A cysteine partway along a β-strand lay at the heart of this site on holo-[acyl-carrier-protein] synthase, on a sheet that mixed hydrophobic side chains with small polar ones. The design was a 74-residue minibinder that met the target with two helices and a strand. All structures and changes in binding described here were computed, and none was measured.

Target sequence: MMKVKVGCDIVEIKRFNKLDSKTLNKIFHKNELKNLKSESLAGLFAAKESCKKVFDDLDWHDIEIKKKRNSKPFLILKKDRDVLNYDLSISHDGEYAIATVVFLTKKP

Starting binder: GDDEEDEEEARKIIKAAAKQFLRSAKVLVKYFEKEGVEIEFEPSISDSSGNKELVEELKEEFKKAFEELEKAVS

This is the structural model for those sequences.
Amino acid sequence: MMKVKVGCDIVEIKRFNKLDSKTLNKIFHKNELKNLKSESLAGLFAAKESCKKVFDDLDWHDIEIKKKRNSKPFLILKKDRDVLNYDLSISHDGEYAIATVVFLTKKP
Amino acid sequence: GDDEEDEEEARKIIKAAAKQFLRSAKVLVKYFEKEGVEIEFEPSISDSSGNKELVEELKEEFKKAFEELEKAVS
Repeated sequence: MMKVKVGCDIVEIKRFNKLDSKTLNKIFHKNELKNLKSESLAGLFAAKESCKKVFDDLDWHDIEIKKKRNSKPFLILKKDRDVLNYDLSISHDGEYAIATVVFLTKKP
Repeated sequence: GDDEEDEEEARKIIKAAAKQFLRSAKVLVKYFEKEGVEIEFEPSISDSSGNKELVEELKEEFKKAFEELEKAVS
């Protein structure tokens, strides 16, 4: 038996203007902070929030989002959640960023 | 318009996100249709936006998409 689970989160981009490094390191992996603008950080935050709502025992660093050159971002979960497949979408426009994650999981 | 971003632009990305959810979910479900699939909608909607109207519209659009997915799977 399989389940389809969805998370979606919307966040204000300006919330990520001038965050201190202590706060950034609490939420993001070092790899995720490399050369990012506020809108990108907001998108990553929304993606992590979406994942945490689907799997409420995940912490910020249990979720890593990477981007290959000129390709769609991809998701790494550092805890086994029986995820068979997923899709992650991140976008921003104006004052907001939005992320949607869809998981196909095995029923525990 | 082509001017500054506003709430209309946010509503457009919300509708696009719900459509993308539906498309992605259909593809994932089709991949495993022989295994049997139980659909469980678990929306994650953050209040961090500070705009409750946008959050409610997000919930509404995803509810519509979830209902459409249920019809497609049943």

## Mutant 1: I13T, I45F and S48Y

In the starting design, helix residue Ile13 rested against the target's Asp93 and Ile98, strand residue Ile45 grazed its Cys8 and Asp9, and loop residue Ser48 hydrogen-bonded to its Arg15. With all three replaced, the mutant came out behind in the prediction.

Tyr48 made extensive contacts, including a hydrogen bond to target Glu49, and Phe45 settled against Cys8, but Thr13 no longer reached Asp93. Poorer packing by the smaller, polar threonine may have outweighed the gains, although the changes were not separated.

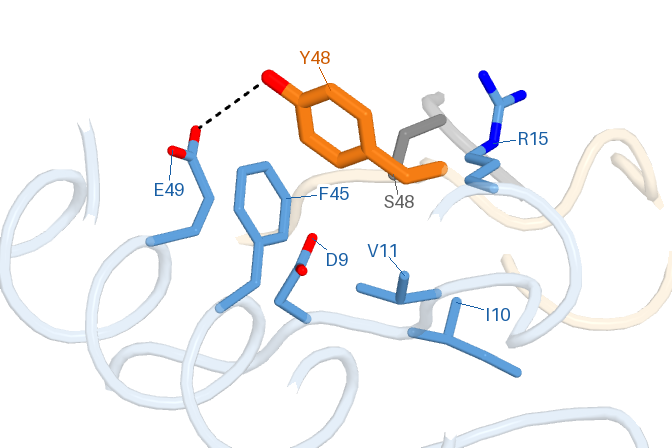
S48Y is shown with the old side chain gray, the new one orange, and target residues including Arg15, Phe45 and Glu49 blue. In every panel, a dashed line is a polar contact in that particular model; the text goes by what most predictions agree on, which may be fewer bonds.

## Mutant 2: I14L, Q20K and L54R

On the binder's first helix, Ile14 contacted target Ile10 and Gln20 brushed Asp87 and Ser89, while Leu54 on the second lay against target Tyr96. The mutant was predicted to bind worse than the start.

Arg54 added a hydrogen bond to Tyr96, and Lys20 remained marginal. Leu14 only skimmed target Ile10, which also lost its contact with binder Leu58, so a loosened hydrophobic patch was a plausible cause.

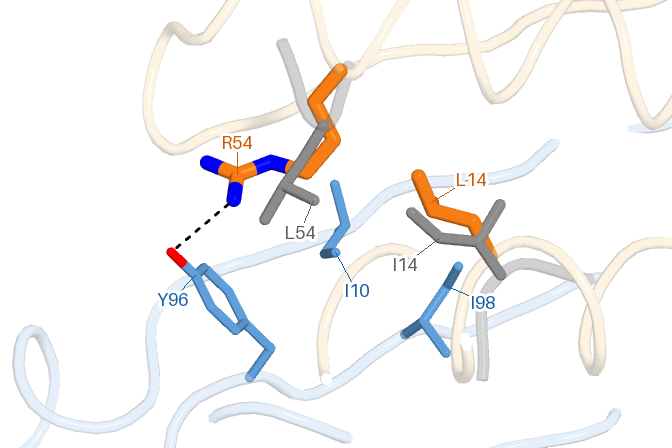
L54R and I14L appear beside target Ile10, Tyr96 and Ile98.

## Mutant 3: L28N and G36E

Binder Leu28, on the first helix, covered the target's Asn85, Tyr86 and Val102, and loop residue Gly36 made a backbone hydrogen bond with target Met2. The predicted effect of changing both was negative.

Glu36 kept the backbone bond. Asn28 hydrogen-bonded to Asn85 but gave up Tyr86 and Val102, suggesting that an amide was a poor exchange for leucine's nonpolar surface.

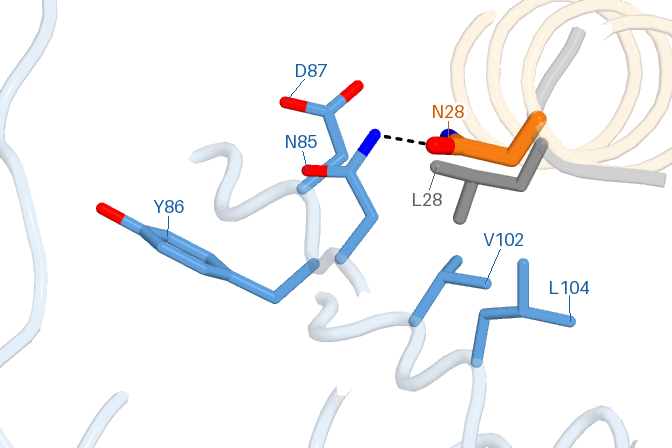
L28N is drawn with target Asn85, Tyr86 and Val102.

## Mutant 4: E9L and F41Y

Glu9 on the binder's first helix sat near the like-charged target Asp93, and Phe41 on its strand touched target Val6. Predicted binding was about the same, and the starting design remained the current lead.

Leu9 replaced the charge repulsion with packing against Asp93, and Tyr41 still touched Val6. Backbone bonds were both gained and lost along the strand. The repulsion may have cost little, as often happens where water screens charges.

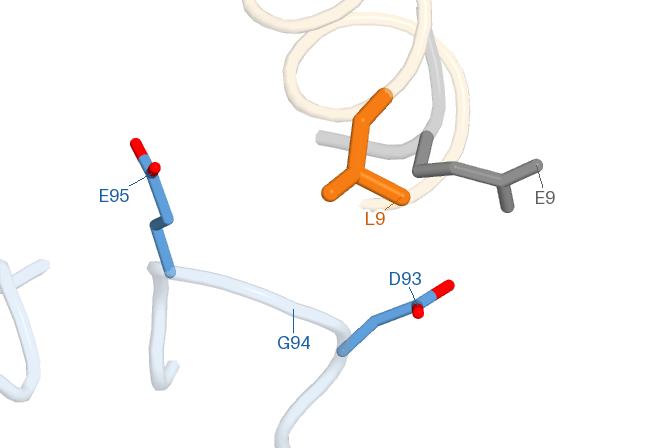
E9L is shown near target Asp93, Gly94 and Glu95.

## Mutant 5: A10I and S49P

The binder's Ala10, in the first helix, and Ser49, in the loop after the strand, both lay against target Tyr96. When they were changed, the modelled interface deteriorated.

The new isoleucine kept Tyr96 and also reached the target's Ile10, but Pro49 made no lasting contact. Proline restricts the backbone and lacks an amide hydrogen, either of which could have hindered the loop.

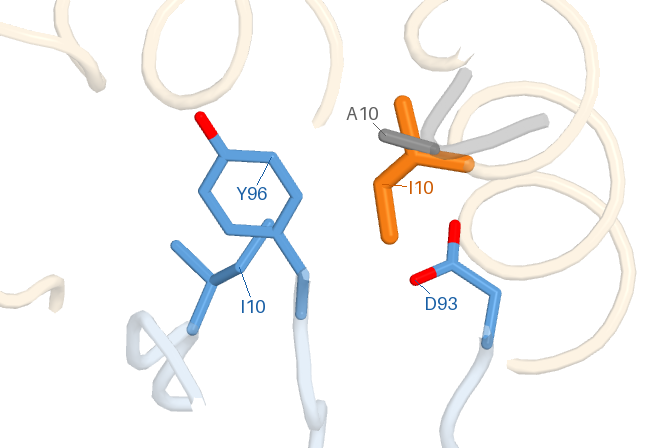
A10I appears with target Ile10, Asp93 and Tyr96.

## Mutant 6: E9Q and F21Q

Both changes fell on the first helix, where Glu9 faced target Asp93 and Phe21 leaned on target Val6 and Val102. This pair came out behind the start in the prediction.

Gln9 removed the like charge and hardly met the target. Gln21 still touched both valines, but placed a polar amide against them. That mismatch seemed the likelier cost, since mutant 4 had lost the same charge without a net penalty.

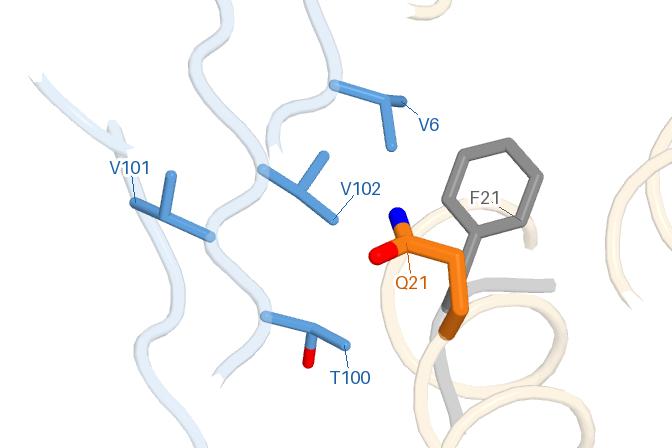
F21Q is drawn beside target Val6, Thr100 and Val102.

## Mutant 7: F41K, S44N and L58I

On the binder's strand, Phe41 touched target Val6, while Ser44 paired with the Cys8 backbone and touched Lys53. Leu58 on the second helix contacted target Cys8 and Ile10. The prediction was essentially unchanged, and the mutant was not kept.

Asn44 bonded to the Val6 backbone through both its main chain and its side chain, and reached target Val54. However, Lys41 lost steady contact and Ile58 lost Cys8, so gains and losses may have cancelled.

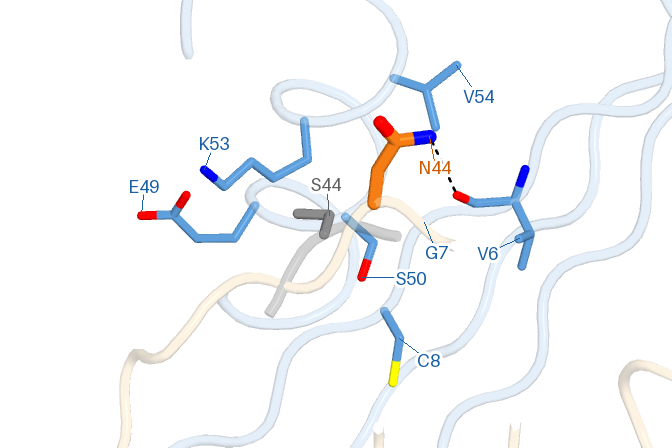
S44N is shown among target Val6, Cys8, Lys53 and Val54.

## Mutant 8: A17Q, I39V and P43L

Ala17 on the first helix touched target Ile98, while the strand's Ile39 and Pro43 only grazed target Val4 and Val6, respectively. The mutant was predicted to bind better and became the current lead.

Gln17 kept Ile98 and hydrogen-bonded to the target's Ser89, Ser91 and Thr100, a hydroxyl cluster well suited to an amide that both donates and accepts. Val39 met target Met2, and Leu43 packed against Val6. Removing proline probably also eased strand pairing, so the credit could not be assigned to one change.

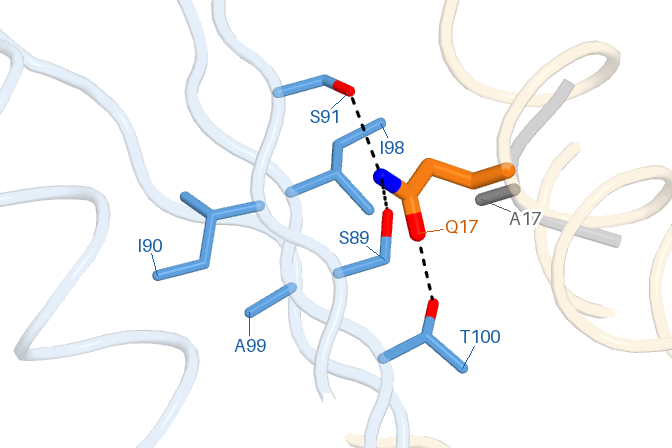
A17Q appears with target Ser89, Ser91, Ile98 and Thr100.

## Mutant 9: F21M and S44N

In the current lead, Phe21 touched target Val6, and Ser44 paired with the backbones of Val6 and Cys8 while resting on Lys53. The modelled interface improved, and both changes were carried forward.

Met21 kept Val6 and added target Thr100, offering a flexible side chain that, unlike glutamine, was nonpolar. Asn44 again made its side-chain bond to the Val6 backbone. This fitted the idea that its companions had masked a benefit in mutant 7, although methionine could also explain the gain.

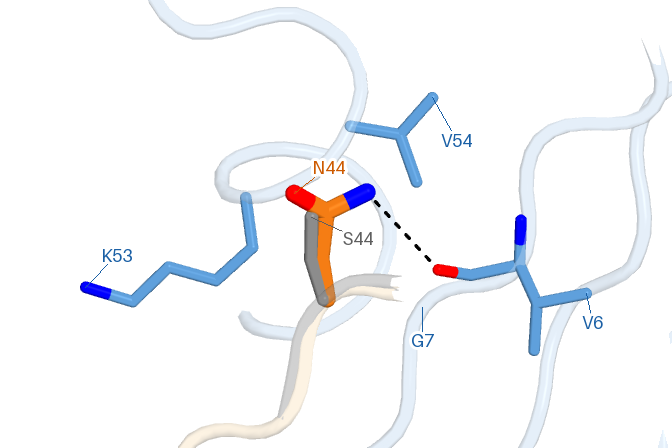
S44N is drawn with target Val6, Gly7, Lys53 and Val54.

## Mutant 10: E40D and D47A

Strand residue Glu40 paired with the backbones of target Met2 and Val4, touched Met1 and formed a salt bridge with Lys107. Loop residue Asp47 skimmed target Asp9 and Ile10. The predicted effect was positive, making this the current lead.

The shorter Asp40 retained the backbone bonds and the salt bridge, while Ala47 had only a glancing contact with Asp9. Removing a carboxylate near that acidic residue may have helped. Contacts elsewhere shifted in both directions and gave no clear explanation.

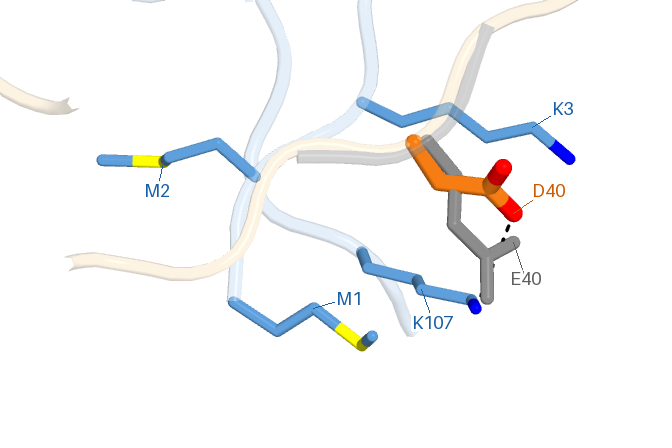
E40D is shown beside target Met1, Met2, Lys3 and Lys107.

## Mutant 11: K12R and A25G

On the first helix, Lys12 had no persistent partner and Ala25 lightly touched target Val4 and Val102. The mutant finished level in the prediction, so the current lead stood.

Arg12 formed a salt bridge with target Asp93, and Gly25 kept only faint contact with Val102. An exposed salt bridge may have been worth little, or glycine's low helix propensity may have offset it.

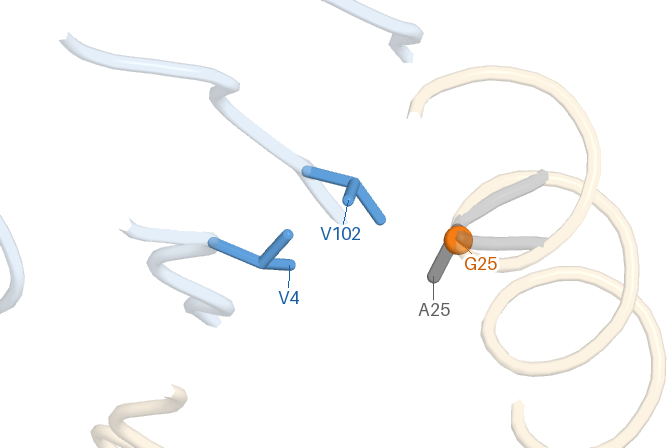
A25G appears near target Val4 and Val102.

## Mutant 12: F32V, L43E and N44R

Phe32, late in the first helix, lay against target Met2 and Leu104. On the strand, Leu43 covered target Val6, and Asn44 bonded to Val6 and Cys8 while touching Lys53 and Val54. The mutant was predicted to bind far worse.

Val32 kept both partners, but Glu43 lost steady contact, and Arg44 lost the hydrogen bonds and retained only Lys53. A carboxylate beside a valine and a long cation beside a lysine probably disrupted the middle of the strand pairing.

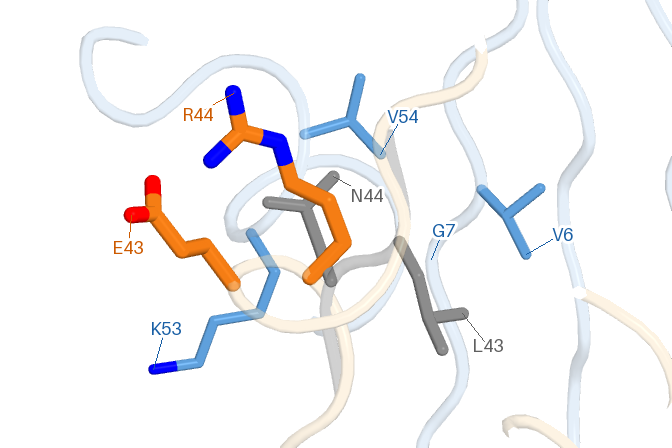
N44R and L43E are drawn with target Val6, Gly7, Lys53 and Val54.

## Mutant 13: V37L and S49G

These changes lay in the loops flanking the binder's strand. Val37 brushed target Met1 and Met2, while Ser49 now paired with the backbone of target Ile10 and hydrogen-bonded to Glu12. In the prediction, the mutant fell behind the current lead.

Leu37 packed against Met2, and Gly49 kept the backbone pairing. The bond to Glu12 disappeared, as did those from binder Gly50 to Glu12 and Asn51 to target Tyr96. Together with mutant 5, this suggested that serine helped organize the loop.

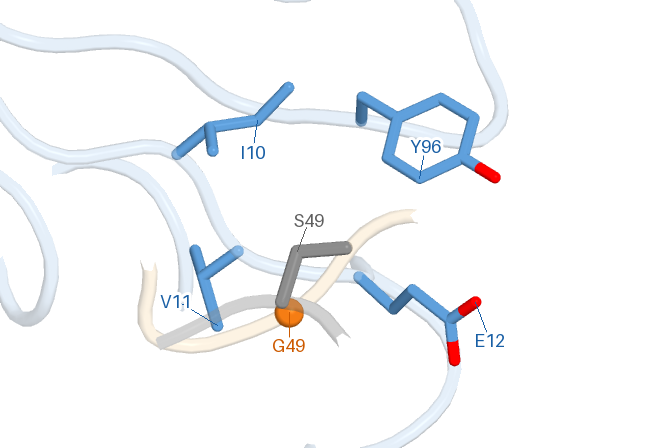
S49G is shown with target Ile10, Val11, Glu12 and Tyr96.

## Mutant 14: D6E and N44T

Asp6, early in the first helix, touched the target's Gly94 and its like-charged Glu95. The side chain of binder Asn44 bonded to the Val6 backbone and touched Lys53 and Val54. Replacing both had a negative predicted effect.

Glu6 stayed near Glu95 and lost Gly94. Thr44 preserved the main-chain pairing but lacked the side-chain bond and the Val54 contact. Although threonine generally suits strands, it was probably too short to do asparagine's job.

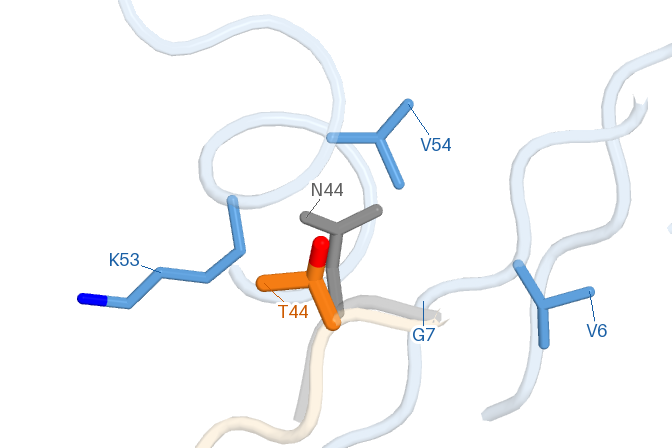
N44T appears beside target Val6, Gly7, Lys53 and Val54.

## Mutant 15: D40E, N44S and A47G

Binder Asp40 paired with target Met2 and Val4 and formed a salt bridge with Lys107, Asn44 held Val6 and Cys8, and Ala47 grazed Asp9. With two starting residues restored and a glycine added, the modelled interface deteriorated.

Glu40 kept those bonds, and the Gly47 backbone gained one to Asp9. Ser44 retained the pairing and even target Val54, but not the side-chain bond to Val6. That bond was missing from every replacement of Asn44, which suggested that it mattered, though no mutant tested it alone.

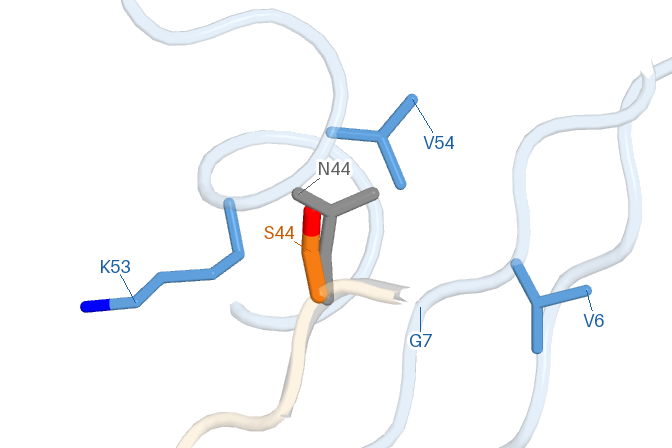
N44S is drawn among target Val6, Gly7, Lys53 and Val54.

## Mutant 16: Q20F and V39I

Gln20 on the first helix still only skimmed target Asp87 and Ser89, and Val39 on the strand touched target Met2. The mutant came out ahead in the prediction, and both changes were kept.

Phe20 spread across the target's Asp87, Leu88, Ser89 and Thr100, whereas Ile39 made only light contacts. The ring was therefore the likelier contributor, covering a stretch of sheet that neither glutamine nor lysine had engaged well.

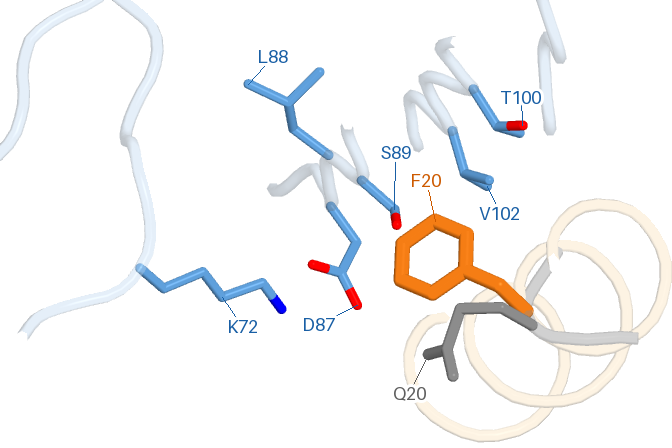
Q20F is shown with target Asp87, Leu88, Ser89 and Thr100.

## The resulting design

Mutant 16 was the best design overall and was predicted to bind far better than the start. It carried A17Q, Q20F, F21M, E40D, P43L, S44N and D47A, with position 39 back at isoleucine, and its interface was modelled with confidence.

Final binder: GDDEEDEEEARKIIKAQAKFMLRSAKVLVKYFEKEGVEIDFELNISASSGNKELVEELKEEFKKAFEELEKAVS

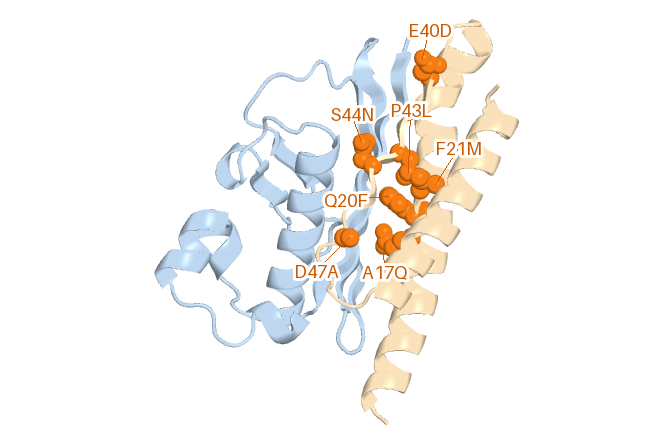
The whole final complex is shown with the target pale blue, the binder pale orange, and side chains that differ from the start as orange spheres.

## What the predictions favored

The predictions favored a binder strand paired with the target's backbone from Met2 to Cys8. Along it, the preferred residues were a hydrophobic one at 43, over target Val6, and asparagine at 44, with its extra bond to the Val6 backbone. The following loop did best with a small neutral residue at 47 and a serine at 49 that reached target Glu12.

On the first helix, they favored glutamine at 17 for the target's hydroxyl cluster, an aromatic ring at 20, and nonpolar side chains at 13, 14, 21 and 28. On the second, Leu54, Leu58 and Phe62 covered the region around target Cys8 and Ile10.

Because changes always came in groups, these preferences were inferences. The things to avoid were charged residues at binder positions 43 and 44 above all, then polar replacements at 13, 21 and 28, and proline or glycine at 49. An added hydrogen bond or salt bridge did not reliably improve predicted binding, particularly when hydrophobic packing was lost alongside it.